Substitutions in a minibinder against a HigA family antidote protein

The target was a HigA family addiction module antidote protein from Telluria group bacteria, or possibly one domain of it. The binding site spanned helices and neighbouring loops, mixing hydrophobic side chains with charged and polar ones.

Target sequence: MRTRLEEIHPGEILLAEFLQPLGLTISQLAQEIEVGQEVLATVVDRREAITADLAQRLGKRFKVSAQFWLNLQAEYDKRMLLGHLLP

Starting minibinder, 92 residues: SEEERREEAMDFLFDFFRARKKIKEAGGDSEEAHEELGDEADEVRLIAEYAQENGIGFIELPEIDPDDIDDPDLREAFERYAAAMRFLLRNQ

This is the structural model for those sequences.
């Protein structure tokens, strides 16, 4: 029997599994993928979604597909919607 | 099917993330993590413990050569989840 997954924002994955292990700061990543620091900061802080453009840039930088990031976002959105509609 | 592989791979990622987080918080409170994650999570927990001990991020997991792993249970865990790791990280 598989345990239920909590609502895991893709920004948590980006921070915990990519930035921190690689010793990469938000400022450094923002510079490398040519986005504003606030774009990444708000995603990491779970305040904003990963856009398609950001997913493409992250996919190229980390050698993962853009679809990887979009799948994480879609799963989060689905779980937040279900949590809102169900008691 | 590709949808089934995607779901299995996402489950691996989320189990890995949760296991690593609990390891950091609990300092070895693995029995509670085992009960929450089930039997398959034991192998994922082994991977997460290895990654935590060695400072390895998720994207580095597919680079680990199972032949360099002496513990047979850990080696089997890496072999079992190799396809999930590759699917999520897709080499270009």

The binder initially made most of its contacts through its first helix. Its M10, L13, F14 and F17 covered a patch including target I8, I13, F68 and L72, while its R20 formed a salt bridge with target E17. Binder loop residues F58 and I59 met target E17 and F18, and binder L89, in the fourth helix, touched target V64.

Each candidate was built on the best design so far, the incumbent, and compared with it. All structures and outcomes here were computed from models of the interface, and none was measured.

Carrying D11E/L89F, the binder was predicted to bind about as well as the starting design, which stayed the incumbent. Neither acid at binder position 11 made a lasting contact, and the larger ring at 89 rested on target V64 just as leucine had.

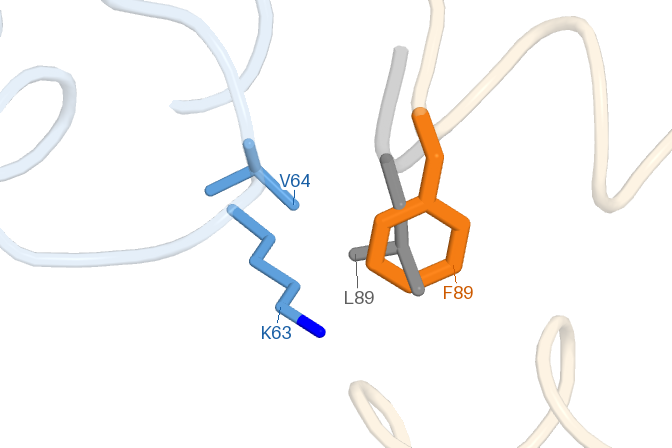
L89F beside target K63 and V64, with the old side chain gray, the new one orange and target residues blue. Dashes in these pictures mark polar contacts in a single prediction; the discussion ignores those that don't recur across predictions.

M10L/I59L versus the incumbent came out stronger in the prediction, and both substitutions were kept. Binder L10 held on to target N71 and exchanged L72 for E75, while binder L59 stayed against target F18. Along the first helix, D15 and R18 gained salt bridges to target R79 and E7. The helix may have seated better, though neither substitution was tested alone.

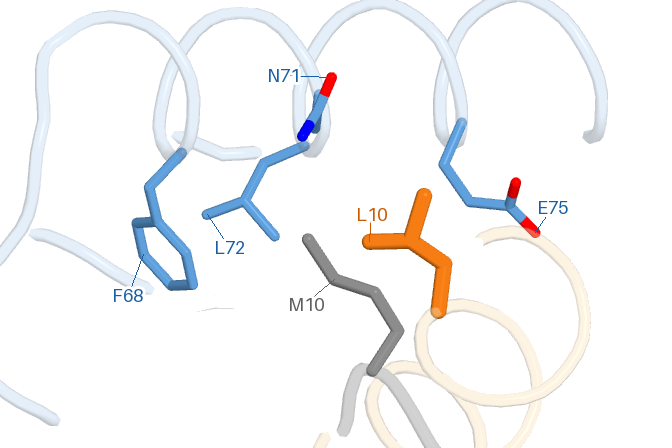
M10L among target F68, N71, L72 and E75.

With L89N engineered in, the binder was expected to be a tighter partner, and it became the incumbent. Asparagine preserved leucine's packing against target V64 and F68 while adding side-chain and backbone hydrogen bonds with target S65. A small amide can pair with polar groups that leucine can only cover, which probably explains the gain.

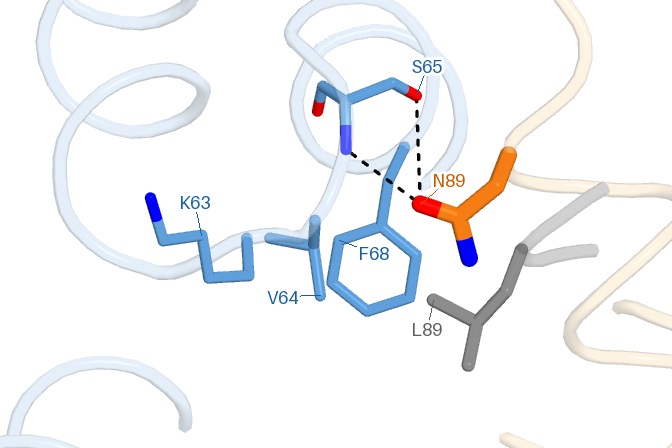
L89N with target K63, V64, S65 and F68.

The binder carrying F14V/F17M underperformed the incumbent in predicted binding. Valine at 14 lost target L72 and E75, keeping only R79, and methionine at 17 lost target I8. The two rings on the first helix apparently filled space that this smaller pair could not.

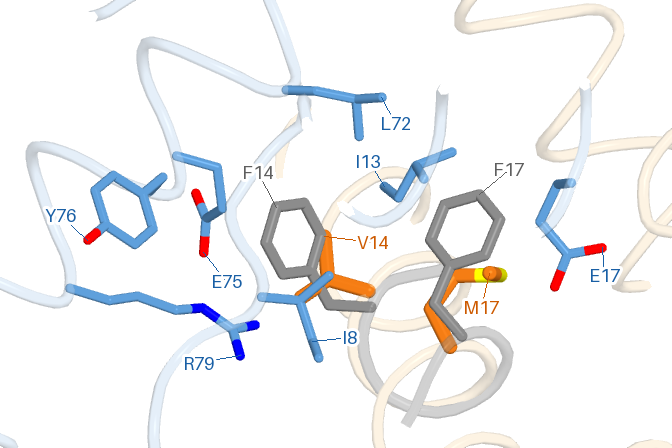
F14V/F17M with target I8, I13, E17, L72, E75 and R79.

By the model's reckoning, F14Y/F58I/M85F was a stronger binder, and all three substitutions carried forward. Binder Y14 hydrogen-bonded to target E7 and the backbone of I8, packing against both as well as E75, Y76 and R79. Tyrosine offers a ring and a polar tip, a plausible match for this mixed surface. Binder I58 kept target E17 and F18 but let go of F68, which binder F85 touched as methionine had. The credit could not be divided among the three.

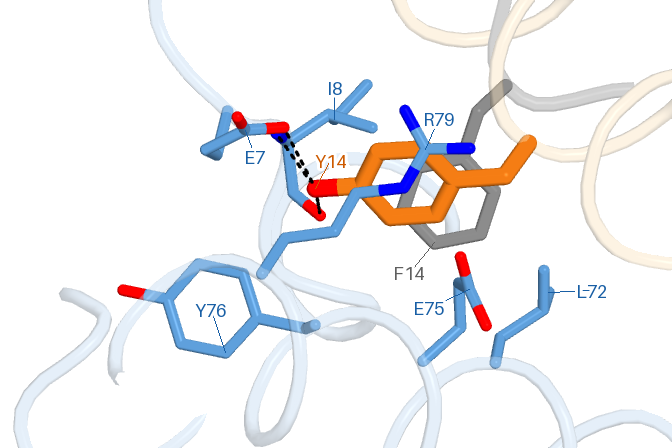
F14Y among target E7, I8, L72, E75, Y76 and R79.

The next candidate, L10H/V44L/N89I, was a large predicted regression. Binder H10 gained a hydrogen bond to target N71 but left E75, and position 44, in the third helix, had no lasting target contact either way. Binder I89 kept target V64 but gave up every hydrogen bond with S65, a likely part of the cost.

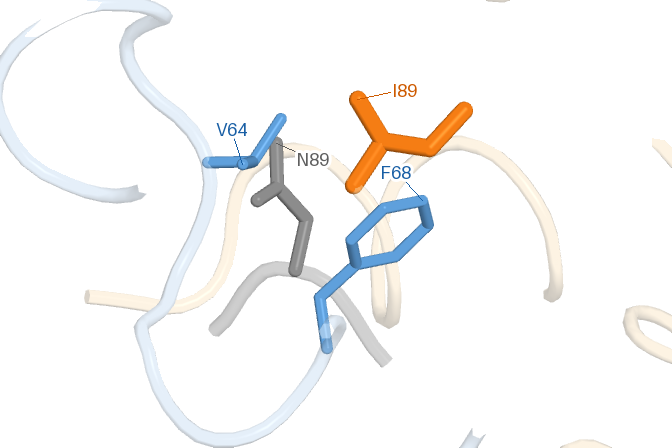
N89I near target V64 and F68, with the old binder laid onto the new pose.

Carrying L10Y/E40Q/N89F, the binder was predicted to be far weaker than the incumbent. Its Y10 reached target F68 and hydrogen-bonded to N71, but its loop residue 40 lost target L5, and F89 made no bonds with target S65. The added aromatic contact evidently did not make up for the losses.

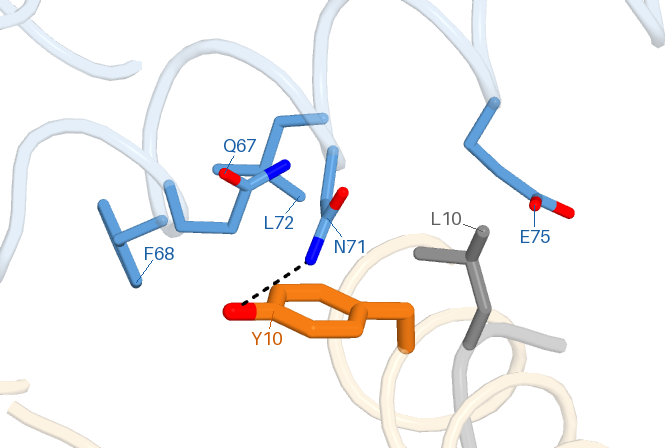
L10Y with target Q67, F68, N71, L72 and E75.

Y14F/R18Y versus the incumbent was computed to be about equivalent and was not kept. Without its hydroxyl, binder residue 14 lost the hydrogen bonds to target E7 and I8. Residue 18 gave up its salt bridge to target E7 and lay against R4, E6 and I8. New salt bridges from binder D15 and K22 to target R4 and E6 may have compensated.

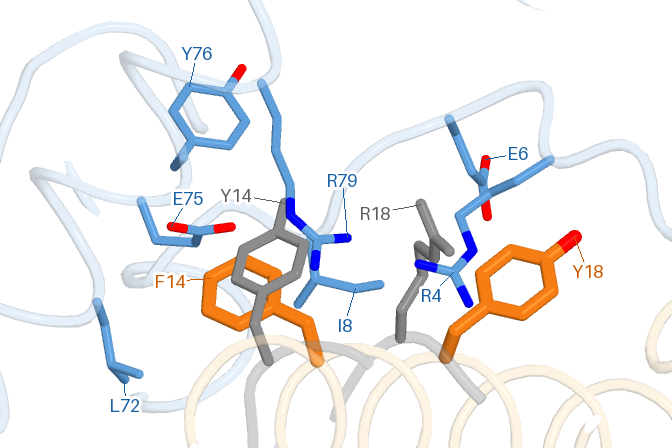
Y14F/R18Y with target R4, E6, I8, L72, E75 and R79.

With D11E/K24Y/E36V built in, the target was expected to find an essentially unchanged partner, so the incumbent stayed. The longer acid at binder position 11 moved its salt bridge from target R79 to K78, still close to the like-charged E75. Binder Y24 met target A16 and hydrogen-bonded to E17, while V36, in the binder's second helix, only grazed target R4. The new contacts brought no net benefit.

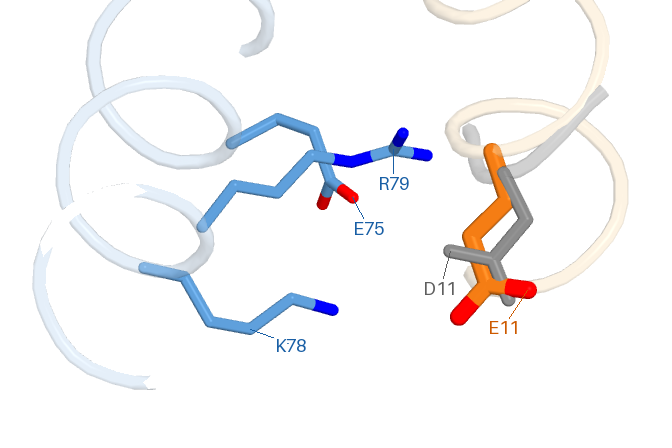
D11E near target E75, K78 and R79.

The binder carrying Q92V roughly matched the incumbent in modelled binding and was set aside. Valine settled against target Q67, which glutamine had only brushed. This is the binder's last residue, and a small contact at a chain end probably counts for little.

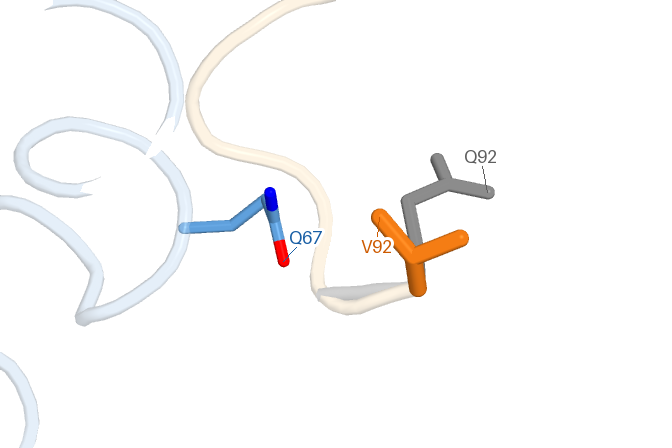
Q92V beside target Q67.

By the model's reckoning, D11N/R20S/Q92F was a far weaker binder. Two salt bridges from the first helix, position 11 to target R79 and position 20 to target E17, became hydrogen bonds from neutral side chains. Binder F92 leaned on target Q67. Lost charge pairing is a reasonable explanation, although the candidate did not isolate either bridge.

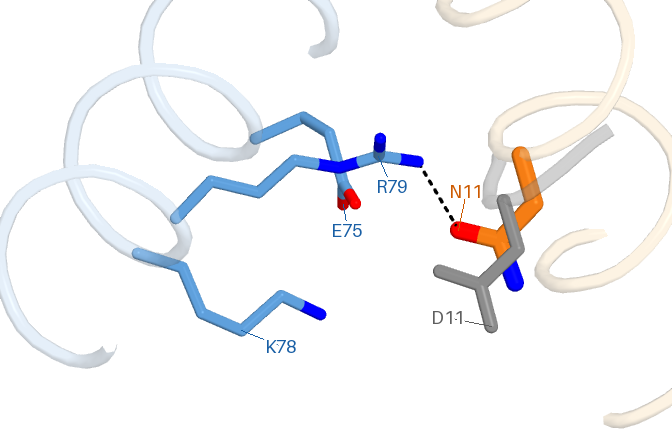
D11N near target E75, K78 and R79.

N89Q brought no appreciable predicted change, and asparagine stayed. Glutamine made the same kinds of hydrogen bonds with target S65 while touching V64 and F68. That stretch of the target seemed to accept an amide of either length.

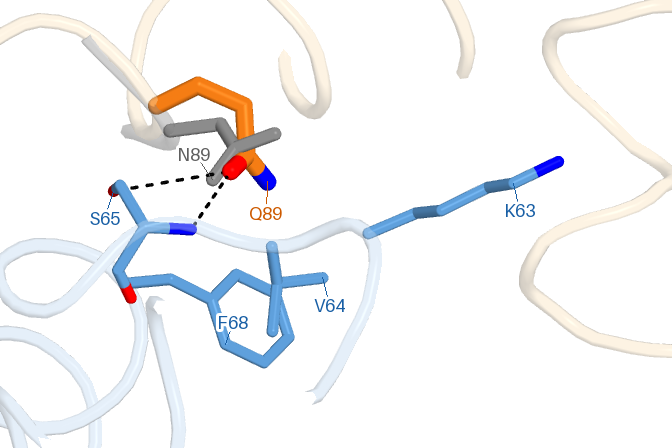
N89Q with target K63, V64, S65 and F68.

Carrying E40R, the binder was predicted to be weaker than the incumbent. Glutamate in this binder loop had rested on target L5, whereas arginine found no steady partner. Binder K21 also lost its hydrogen bond to the backbone of target E7. The charge reversal may have shifted the fit along that target loop, but the contacts do not show how.

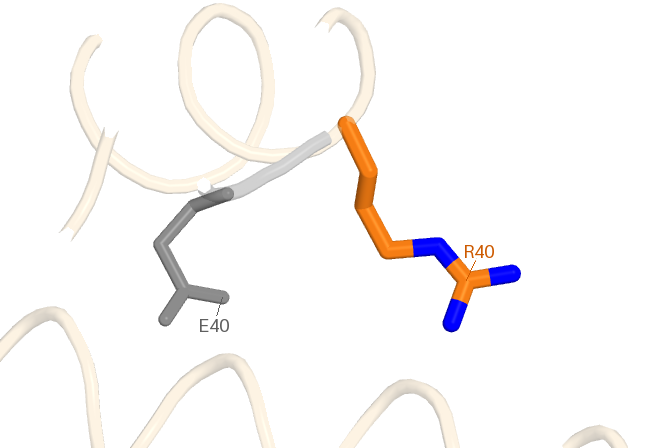
E40R, with the old binder laid onto the new pose and no target residue close enough to draw.

L13S/E36Y/L88P versus the incumbent came out far weaker in the model. Binder positions 13 and 36 made only glancing contacts before and after. Binder P88 lost the backbone hydrogen bond to target N71, and binder R6 lost its bond to the same residue. Proline may have distorted the fourth helix, though serine at 13 could also have loosened the binder's own packing.

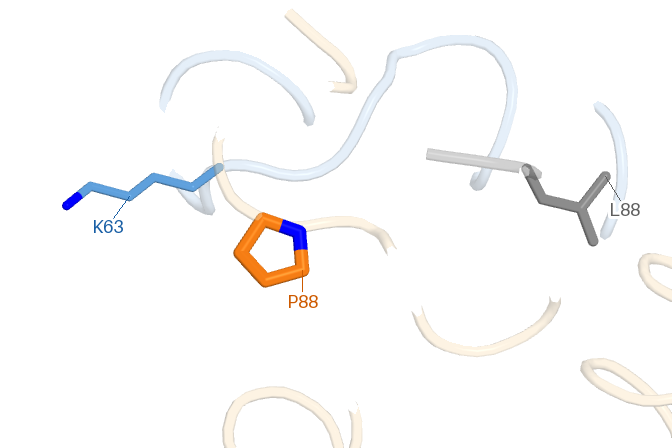
L88P near target K63, with the old binder laid onto the new pose.

With R20M/I58L engineered in, the binder was expected to be a looser partner. Methionine at 20 could not form a salt bridge and scarcely reached target E17, while leucine at 58 kept target E17 and F18. The missing positive charge was the more visible cause, but the change of shape at 58 could have contributed.

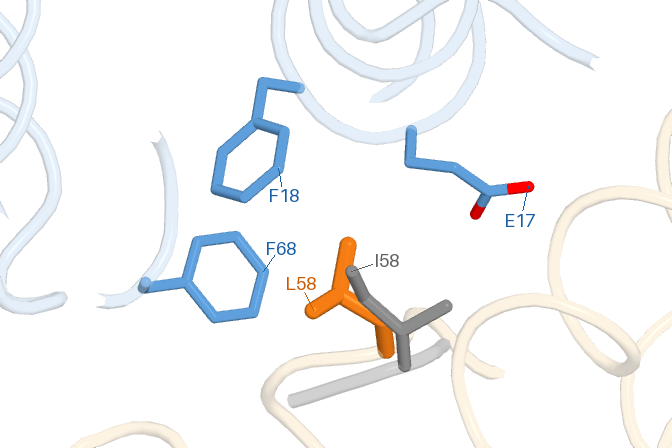
I58L with target E17, F18 and F68.

The binder carrying R18Y/I58L fell short of the incumbent in predicted binding. Its Y18 touched target I8 in place of L5, E6 and E7, and target E7 lost both that salt bridge and its hydrogen bond from binder Y14. Binder L58 added a backbone hydrogen bond to target E17 and contact with F68. R18Y had been tolerated alongside Y14F, so either its effect depended on its neighbours or I58L carried a cost.

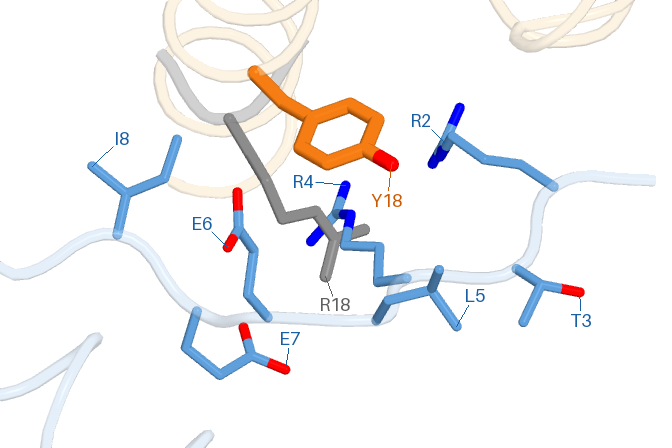
R18Y beside the target stretch from R2 to I8.

By the model's reckoning, L10Y/A26S/N89L was a weaker binder. Its Y10 lay against target N71 and L72, leaving E75, and position 26 stayed out of steady contact. Restoring leucine at 89 preserved contact with target V64 but removed the S65 hydrogen bonds, consistent with the earlier single substitution there. Binder R6 and L88 also lost their bonds to target N71.

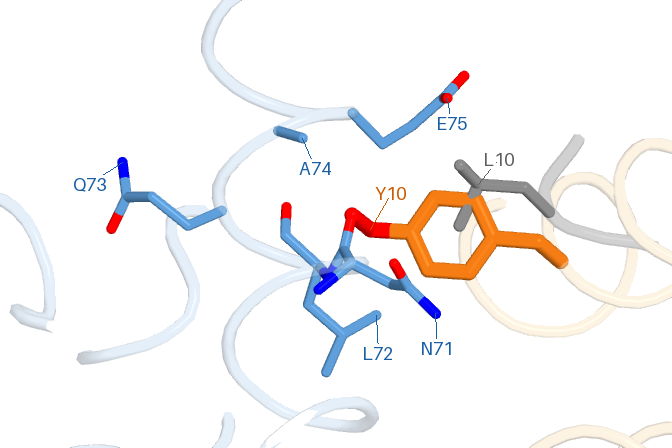
L10Y beside the target stretch from N71 to E75.

N89G registered as about no change in predicted binding, leaving the incumbent in place. Glycine gave up the packing on target V64, yet its backbone still hydrogen-bonded with S65, including directly to that residue's backbone. This suggests that bonding to S65 mattered more than having an amide side chain to do it.

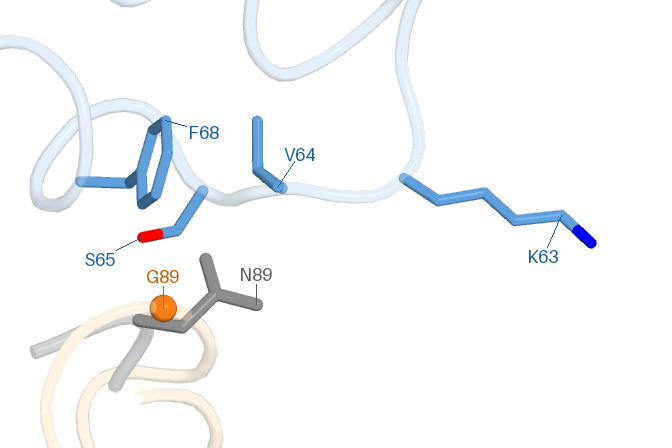
N89G with target K63, V64, S65 and F68.

The best design overall was the fifth candidate, which carried M10L/F14Y/F58I/I59L/M85F/L89N relative to the start. It was predicted to bind far better than the starting design, with a confidently modelled interface.

Final sequence: SEEERREEALDFLYDFFRARKKIKEAGGDSEEAHEELGDEADEVRLIAEYAQENGIGILELPEIDPDDIDDPDLREAFERYAAAFRFLNRNQ

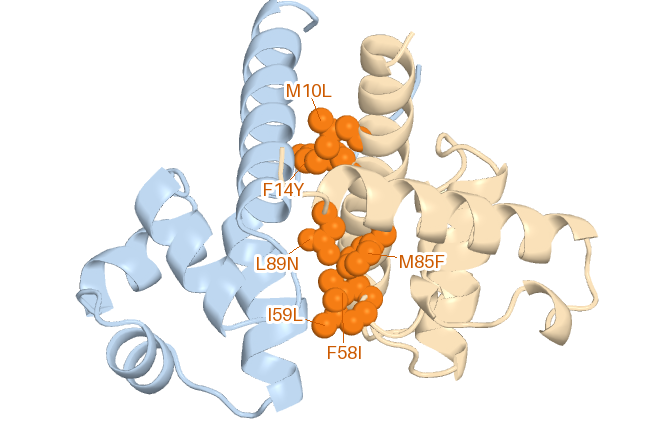
The whole final complex, with the target pale blue, the binder pale orange and side chains that differ from the start as orange spheres.

The predictions favored a binder whose first helix carried most of the interface. That meant leucine at 10 against target N71 and E75, and aromatic rings at 14 and 17 over the surface around target I8, L72 and Y76. Tyrosine at 14 added hydrogen bonds, though its hydroxyl was never shown to be essential. Complementary charges surrounded these residues, with binder D11 and D15 facing target R79, binder R18 facing E7, binder R20 facing E17, and binder K21 facing E6 and E12.

Beyond that helix, the favored design placed hydrophobic I58 and F85 against target F18 and F68, and kept its E40 beside target L5. The clearest preference was at binder position 89, for a residue that allowed hydrogen bonding with target S65, as asparagine, glutamine and glycine all did. Single substitutions argued against leucine at 89 and arginine at 40. With less certainty, because they came in combinations, the predictions also discouraged other bulky hydrophobic residues at 89, rings at 10, smaller side chains at 14 and 17, an uncharged residue at 20, leucine at 58 and proline at 88.